Designing a nanobody against Celeribacter acetaldehyde dehydrogenase

The target is acetaldehyde dehydrogenase from Celeribacter, possibly a single domain of it: MPLDRVTMTDAARALLAEIVAEYGPVMFVQSGGCCDGSSPMCFKEGDYMIGARDIKLGEVEGAPVWISESLFEIWKHSQMILDAGPGNGAGFSLDTGRGACFLSRARVFTDEEWAEFEPTEA

The starting binder is a nanobody, numbered sequentially along its chain: EVQLVESGGGLVQPGGSLTLSCAASGFTISNNDMAWYRQAPGKKRELVAYISDDGGMAYMDSVKGRFTISRDNAKNSVYLQMNSLRAEDTAVYYCAKIKGGPPSNDESYVDYWGQGTLVTVSS

Computed backbone of the complex, before any changes:
């Protein structure tokens, strides 16, 4: 199977399903968080205006995942794993006030895995 | 020394427009997320608009379509264009440098604050 730059835990899939049922299609934005345990934002698709240097990292359950070019330089050697845990979410994010929030986990690619990627042009 | 200096606040009638400016010194905004917050009398300070280092933007629901955040990296400045102003927009507006986290009403994500500029929308 091709190796994805972003994946999702079952907990995050469950939270996402609740949000999509309530709000319709969504998008994820990793902004400001450099490392494991950071909180991505979850917006209705179109509610975050994508910047000229934002990069689409991939898709999870049909939702695009965006990251800034500067954060991509930090994240590019790691798989991003969208997870969910207890929390109140970021203030603009759709997970706010739900008792659970999304979390970005980082797993550094092995040398063999990294060799399978064509480097992104970003 | 990091400084954020807001300007452009004032008294305006409902439906009017103002442009707020934030001149940054002591760091370059080009590598930083920046935001505008506001605090109405007796209220908690709240996130109004956010701009990422790469130009991504988000807004609080009540200002979407009316407010526009922008940055000018060459002038080391951030702007907030406020159109169709309403009485509930009356507040002190603060420019903020974000410290490496997502934009949030939780102010622990803010690295530095400006002194604020007052916007009064009065009918």
């Amino acid at each position: 199977m091709p190796l994805d730059r972003v994946t999702m835990t079952d907990a995050a899939r469950a939270l996402l399903a609740e949000i999509v049922a309530e709000y319709g299609p969504v998008m994820f934005v990793q902004s400001g968080g450099c490392c494991d345990g950071s909180s991505p934002m979850c917006f209705k698709e179109g509610d975050y205006m994508i910047g000229a240097r934002d990069i689409k990292l991939g898709e999870v359950e049909g939702a695009p995942v965006w990251i800034s070019e500067s954060l991509f330089e930090i994240w590019k050697h790691s798989q991003m794993i969208l997870d969910a845990g207890p929390g109140n979410g970021a203030g603009f994010s759709l997970d706010t006030g739900r008792g659970a929030c999304f979390l970005s986990r980082a797993r550094v690619f092995t040398d063999e895995e990294w060799a399978e990627f064509e480097p992104t042009e970003a | 020394e990091v400084q954020l200096v807001e300007s452009g606040g004032g008294l305006v009638q409902p439906g009017g427009s103002l442009t707020l400016s934030c001149a940054a010194s002591g760091f370059t905004i080009s590598n930083n997320d920046m935001a505008w917050y506001r605090q109405a009398p007796g209220k908690k300070r709240e996130l109004v608009a956010y701009i990422s280092d790469d130009g991504g933007m988000a807004y609080m629901d009540s200002v979407k379509g009316r407010f526009t955040i922008s940055r000018d990296n060459a002038k080391n400045s951030v702007y907030l264009q406020m159109n169709s102003l309403r009485a509930e927009d009356t507040a002190v507006y603060y420019c903020a440098k974000i410290k490496g986290g997502p934009p949030s009403n939780d102010e622990s994500y803010v690295d530095y604050w400006g002194q604020g500029t007052l916007v009064t929308v009065s009918s």

Every structure here is a prediction, and every effect on binding comes from a computed score rather than an experiment.

Problem 1. In the binder's CDR2 loop, Asp53 hydrogen-bonds to target Arg53 and Ser70, while Gly56 grazes target Asp54 and the stretch from Tyr48 to Gly51. What happens with glycine in place of Asp53 and phenylalanine in place of Gly56?

Solution. Computed binding goes down sharply, and the starting design remains the incumbent, the best so far. The variant cannot be placed reliably on the target. Lost hydrogen bonds or a ring crowded into a glycine's space could be responsible.

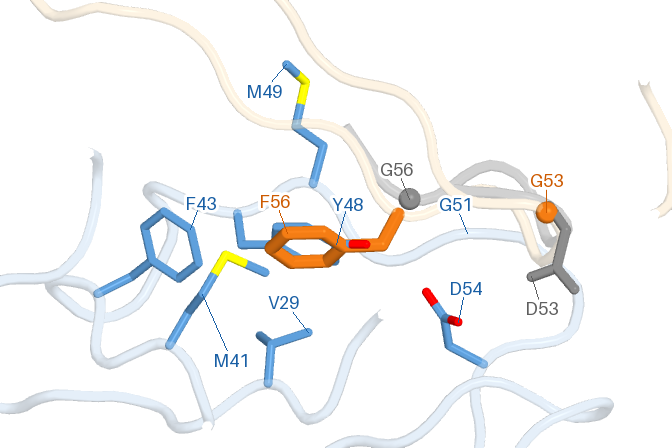
Phenylalanine in place of Gly56 and glycine in place of Asp53 are overlaid on the earlier pose near target Tyr48 and Met49, with old side chains gray, new ones orange and target residues blue. The close-ups each come from a single predicted structure, whose polar contacts are dashed; some don't hold up in repeat predictions, and the text doesn't count them.

Problem 2. The binder's Asp33, in CDR1, brushes target Ser31 and Gly32, and its Glu107, in CDR3, has no lasting contact. How does it fare with isoleucine in place of Asp33 and aspartate in place of Glu107?

Solution. It is a far poorer predicted binder, with no dependable pose. The faint original contacts do not explain so large a loss.

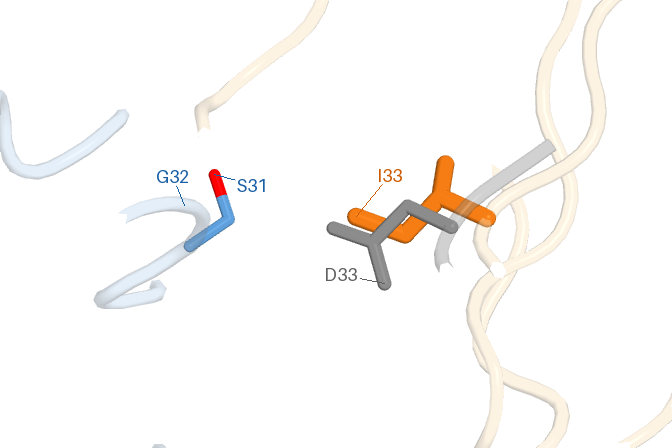
Isoleucine in place of Asp33 is shown with target Ser31 and Gly32.

Problem 3. This round gives the binder asparagine in place of Asp33, arginine in place of Tyr50 and valine in place of Ala58. Asp33 lies by target Ser31; Tyr50 hydrogen-bonds to that serine and rests against it and target Tyr48; Ala58 meets target Phe43, Tyr48 and Phe92. What follows?

Solution. The variant is far inferior by the score, and its placement is uncertain. A charged arginine may suit this aromatic neighborhood badly, though any of the substitutions could contribute.

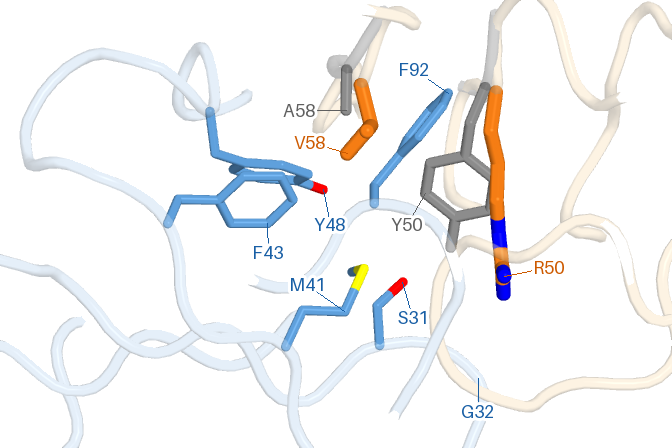
Arginine in place of Tyr50 and valine in place of Ala58 are overlaid on the earlier pose near target Ser31, Phe43, Tyr48 and Phe92.

Problem 4. Binder Asp54 forms a salt bridge with target Arg53, touches target Ser68 and hydrogen-bonds to the backbone of target Glu69, yet sits near the negative charges of that glutamate and the target's own Asp54. What comes of lysine in place of binder Asp54, with threonine in place of the lightly contacting Gly56?

Solution. Computed binding goes down, and no clear pose emerges. Repulsion from target Arg53 may outweigh attraction to the acids, or threonine may not fit.

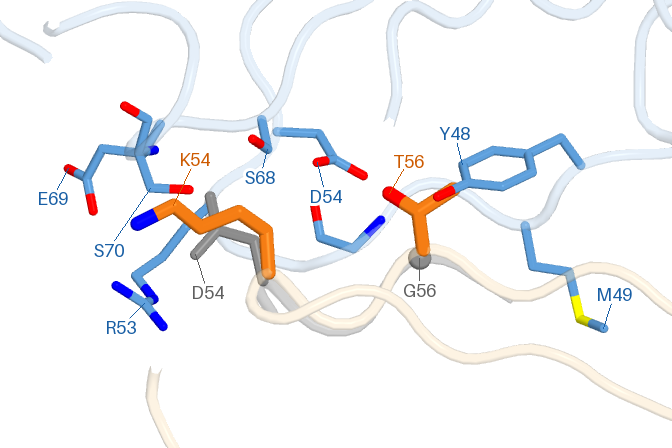
Lysine in place of binder Asp54 and threonine in place of Gly56 are overlaid on the earlier pose near target Arg53, Asp54 and Glu69.

Problem 5. Three binder residues make only glancing contact: Ser30 with target Arg53, Ser52 with target Ser31, Tyr48 and Asp54, and Gly55 with target Met49 and Gly51. What about aspartate in place of Ser30, glycine in place of Ser52 and asparagine in place of Gly55?

Solution. This is a poorer predicted binder, without a trustworthy pose. The contacts offer little explanation, but adding one glycine and removing another could alter the shape of CDR2.

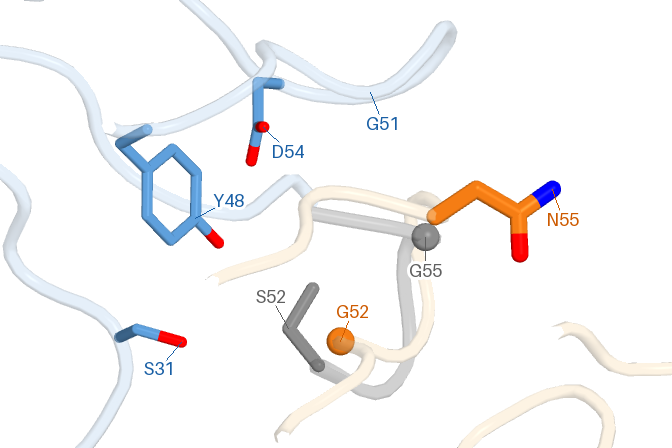
Asparagine in place of Gly55 and glycine in place of Ser52 appear with target Ser31, Tyr48, Gly51 and Asp54.

Problem 6. Consider histidine in place of binder Asp54, isoleucine in place of Met57 and serine in place of Gly100. The aspartate pairs with target Arg53, the methionine lies against target Met49 and bonds to its backbone, and the glycine bonds to the backbone of target Gly33. How does the score respond?

Solution. It stays about level, so the incumbent stands. His54 makes backbone hydrogen bonds with target Ala52 and Arg53, Ile57 preserves methionine's contacts, and Ser100 loses the glycine's bond. Gains and losses may cancel.

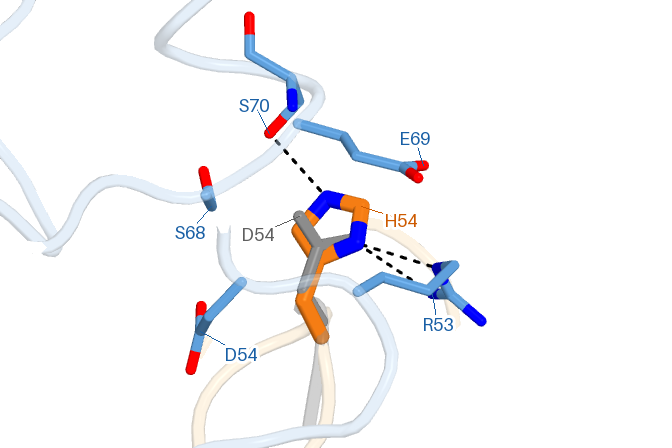
Histidine in place of binder Asp54 is shown among target Arg53, Asp54, Ser68, Glu69 and Ser70.

Problem 7. Histidine in place of binder Asp54, beside target Arg53, now comes with isoleucine in place of Ala58, which faces target Phe43, Tyr48 and Phe92. What does this pairing do?

Solution. Computed binding goes up, and both substitutions enter the new incumbent. His54 rests against target Arg53 and Ser68 and hydrogen-bonds to target Ser70 and the Arg53 backbone. Ile58 contacts target Phe43, Asp47 and Phe92. Binder Pro103 gains a backbone bond with target Phe92, while binder Tyr50 loses its contacts. Histidine plausibly relieves charge repulsion while isoleucine adds nonpolar surface, but neither is tested alone.

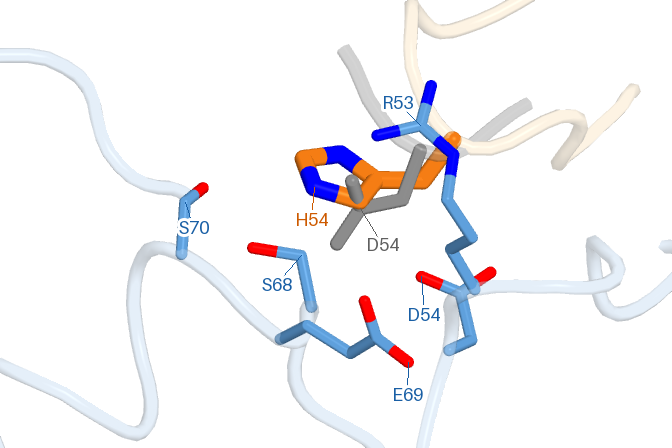
Histidine in place of binder Asp54 appears beside target Arg53, Ser68 and Ser70.

Problem 8. In this incumbent, Ser30 skims target Arg53, and Pro102, in CDR3, sits against target Met41 and Ala90. What results from aspartate in place of Ser30 and serine in place of Pro102?

Solution. The variant is inferior by the score. Asp30 has no stable partner, and Ser102 keeps target Met41 but loses Ala90. Proline's rigid, nonpolar ring probably suits this patch better.

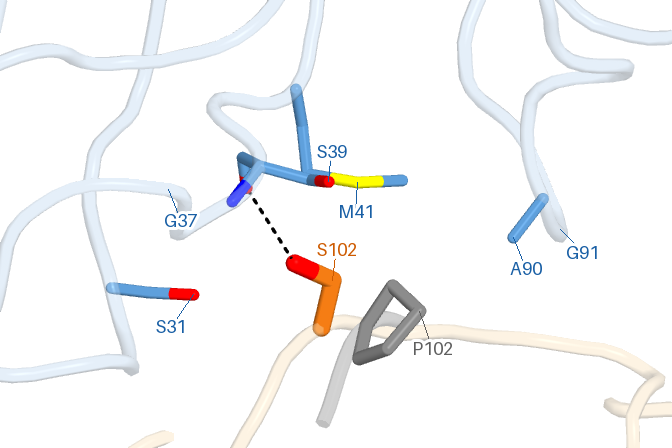
Serine in place of Pro102 is shown with target Ser39, Met41 and Ala90.

Problem 9. Binder Ser30, Ser52 and Asn105 lightly touch target Arg53, Tyr48 and Phe92, respectively. What should we expect from aspartate in place of Ser30, phenylalanine in place of Ser52 and aspartate in place of Asn105?

Solution. The result is a far better predicted binder, and all three substitutions are carried forward. Phe52 nestles against target Ser31, Met41 and Tyr48, whereas Asp30 has no steady contact and Asp105 only grazes target Phe92. Binder His54 switches a hydrogen bond from target Ser70 to target Asp54, while binder Asp53 loses its bond to target Arg53 and Ile58 its packing with target Phe92. The new ring, filling space beside methionine and tyrosine, is the likeliest contributor, although this round does not isolate it.

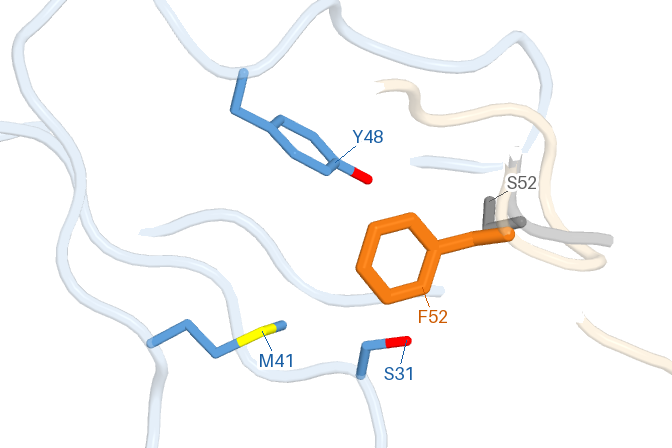
Phenylalanine in place of Ser52 is shown with target Ser31, Met41 and Tyr48.

Problem 10. The binder now receives arginine in place of Phe52, asparagine in place of Gly55 and phenylalanine in place of Tyr109. Phe52 lies against target Ser31, Met41 and Tyr48, Gly55 brushes target Met49 and Gly51, and Tyr109 just reaches target Ala90. What is the effect?

Solution. Computed binding goes down steeply. Arg52 hydrogen-bonds to target Tyr48 and the Gln30 backbone but no longer packs against target Ser31 or Met41, and His54 loses its backbone bond with target Arg53. New polar bonds seem a poor exchange for the ring's packing.

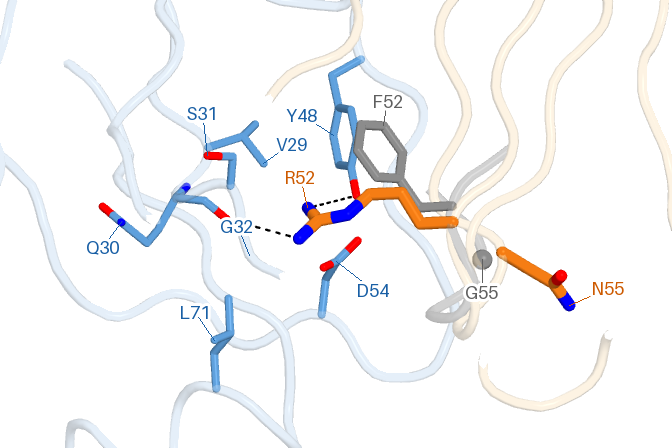
Arginine in place of Phe52 and asparagine in place of Gly55 appear with target Gln30, Ser31 and Tyr48.

Problem 11. Binder Gly55 skims target Met49 and Gly51, Met57 holds target Met49, and Ile58 leans on target Phe43. How do serine in place of Gly55, isoleucine in place of Met57 and leucine in place of Ile58 compare?

Solution. Together they are inferior by the score. Ser55 touches only lightly, Ile57 retains the Met49 contacts, and Leu58 reaches target Phe43, Asp47 and Phe92. These contacts leave the decline unexplained.

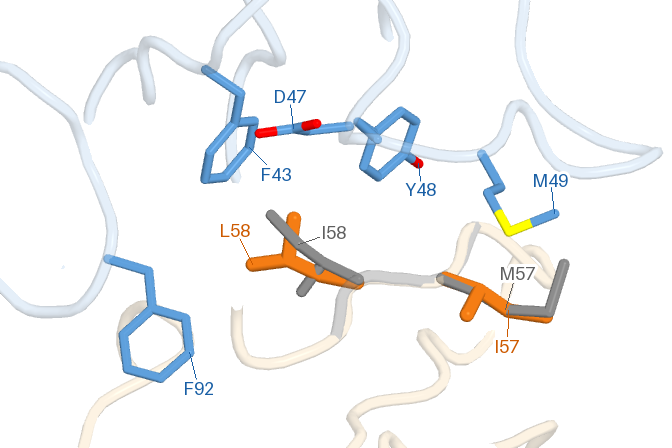
Leucine in place of Ile58 and isoleucine in place of Met57 appear with target Phe43, Asp47, Met49 and Phe92.

Problem 12. Binder Met57 pairs with target Met49, and Pro103 rests on target Met41 while bonding to the backbone of target Phe92. What happens with tyrosine in place of Met57 and isoleucine in place of Pro103?

Solution. A much poorer predicted binder results. Both positions keep their contacts, and Ile103 adds target Phe43. However, Phe52 loses target Met41 and His54 loses its backbone bond with target Arg53, suggesting that the bulkier residues disturb the fit elsewhere.

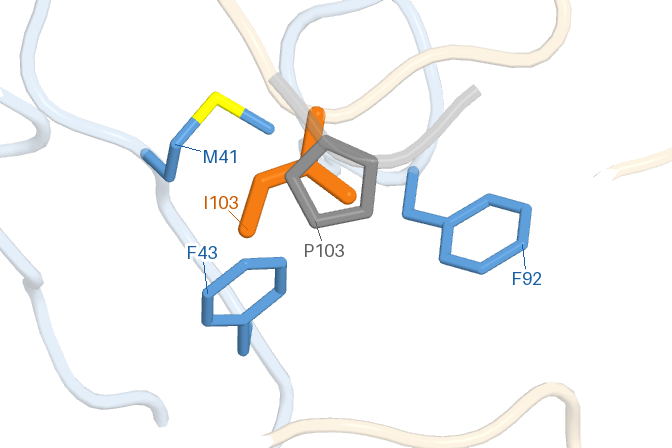
Isoleucine in place of Pro103 is shown with target Met41, Phe43 and Phe92.

Problem 13. Binder His54 hydrogen-bonds to target Ser31, Asp54 and the Arg53 backbone, and Ile58 contacts target Phe43. Where do proline in place of His54 and leucine in place of Ile58 lead?

Solution. By the score, the variant is far inferior. Pro54 keeps the backbone bond but lacks those to target Ser31 and Asp54. Leu58 again touches target Phe43, Asp47 and Phe92, while binder Met60 loses Phe92. Leucine also features in the smaller decline of round 11, so losing histidine's polar ring may explain the extra cost.

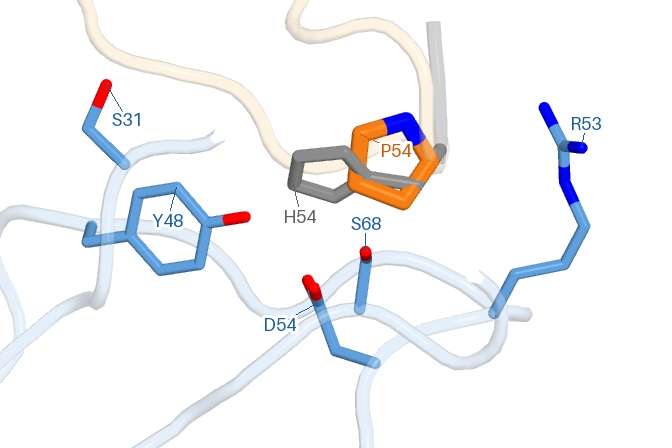
Proline in place of His54 is shown with target Ser31, Arg53, Asp54 and Ser68.

Problem 14. Take serine in place of binder Gly55, near target Met49 and Gly51, and glutamate in place of Ile58, against target Phe43. How does this version fare?

Solution. Computed binding goes down greatly, and the pose is unresolved. A carboxylate is costly to bury against an aromatic ring, which makes glutamate the likelier cause, though serine may contribute.

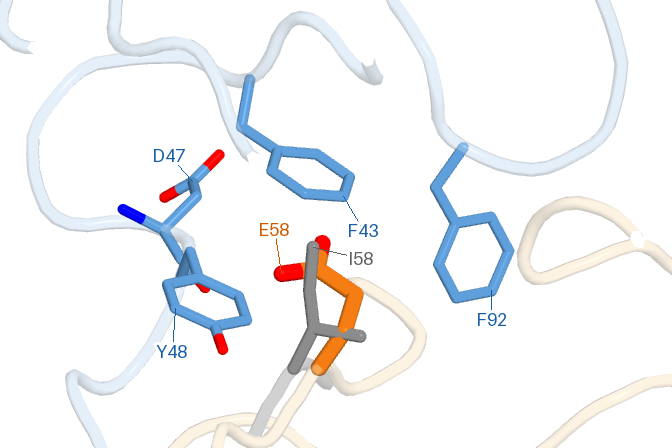
Glutamate in place of Ile58 is shown with target Phe43, Asp47, Tyr48 and Phe92.

Problem 15. Binder Phe52 covers target Ser31, Met41 and Tyr48, Gly56 grazes the target loop around Met49, and Asp105 brushes target Phe92. What follows from glutamine in place of Phe52, asparagine in place of Gly56 and threonine in place of Asp105?

Solution. This is a far poorer predicted binder, with no reliable placement. Losing the aromatic ring, crowding the glycine site, or both would be consistent with earlier rounds.

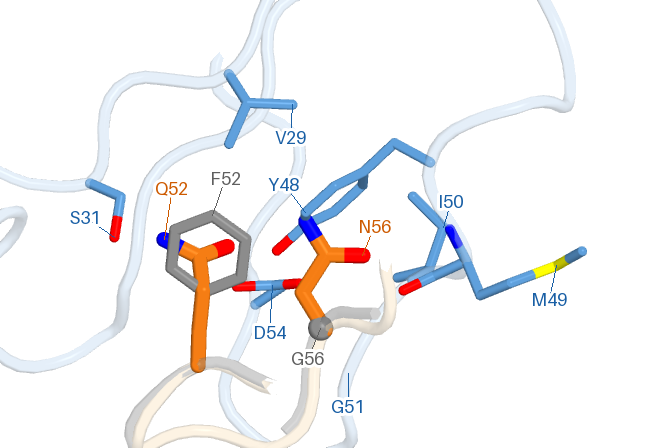
Asparagine in place of Gly56 and glutamine in place of Phe52 are overlaid on the earlier pose near target Ser31, Tyr48 and Met49.

The best design overall is the incumbent from round 9, far superior to the start by the score and confidently modelled. It carries Asp30, Phe52, His54, Ile58 and Asp105: EVQLVESGGGLVQPGGSLTLSCAASGFTIDNNDMAWYRQAPGKKRELVAYIFDHGGMIYMDSVKGRFTISRDNAKNSVYLQMNSLRAEDTAVYYCAKIKGGPPSDDESYVDYWGQGTLVTVSS

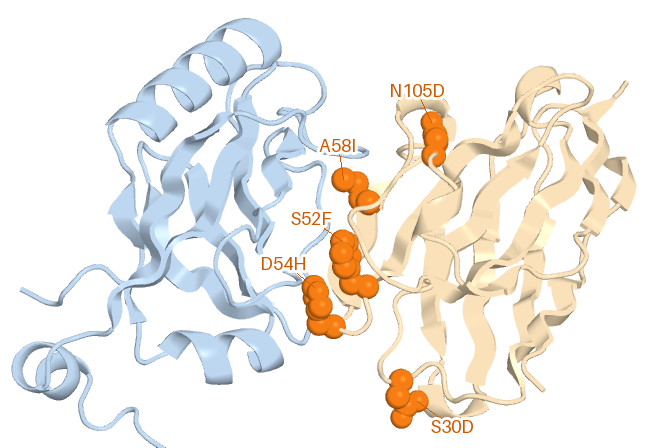
The final complex shows the target in pale blue and the binder in pale orange, with side chains that differ from the start as orange spheres.

What does this target want? The predictions favor an interface centered on CDR2: an aromatic ring at binder position 52 against target Met41 and Tyr48, a hydrogen-bonding histidine at 54 beside target Ser31, Arg53 and Asp54, methionine at 57 pairing backbones with target Met49, and isoleucine at 58 against target Phe43. They also favor keeping the CDR3 prolines at 102 and 103 on target Met41. Framework residues, never varied here, complete the modelled site, with Leu47 and Met60 against target Phe92 and Lys64 forming a salt bridge with target Asp47.

The predictions disfavor charged or polar replacements at binder positions 52 and 58, lysine or proline at 54, and any side chain tried in place of Gly55 or Gly56. Because every round combines substitutions, each of these preferences remains an inference.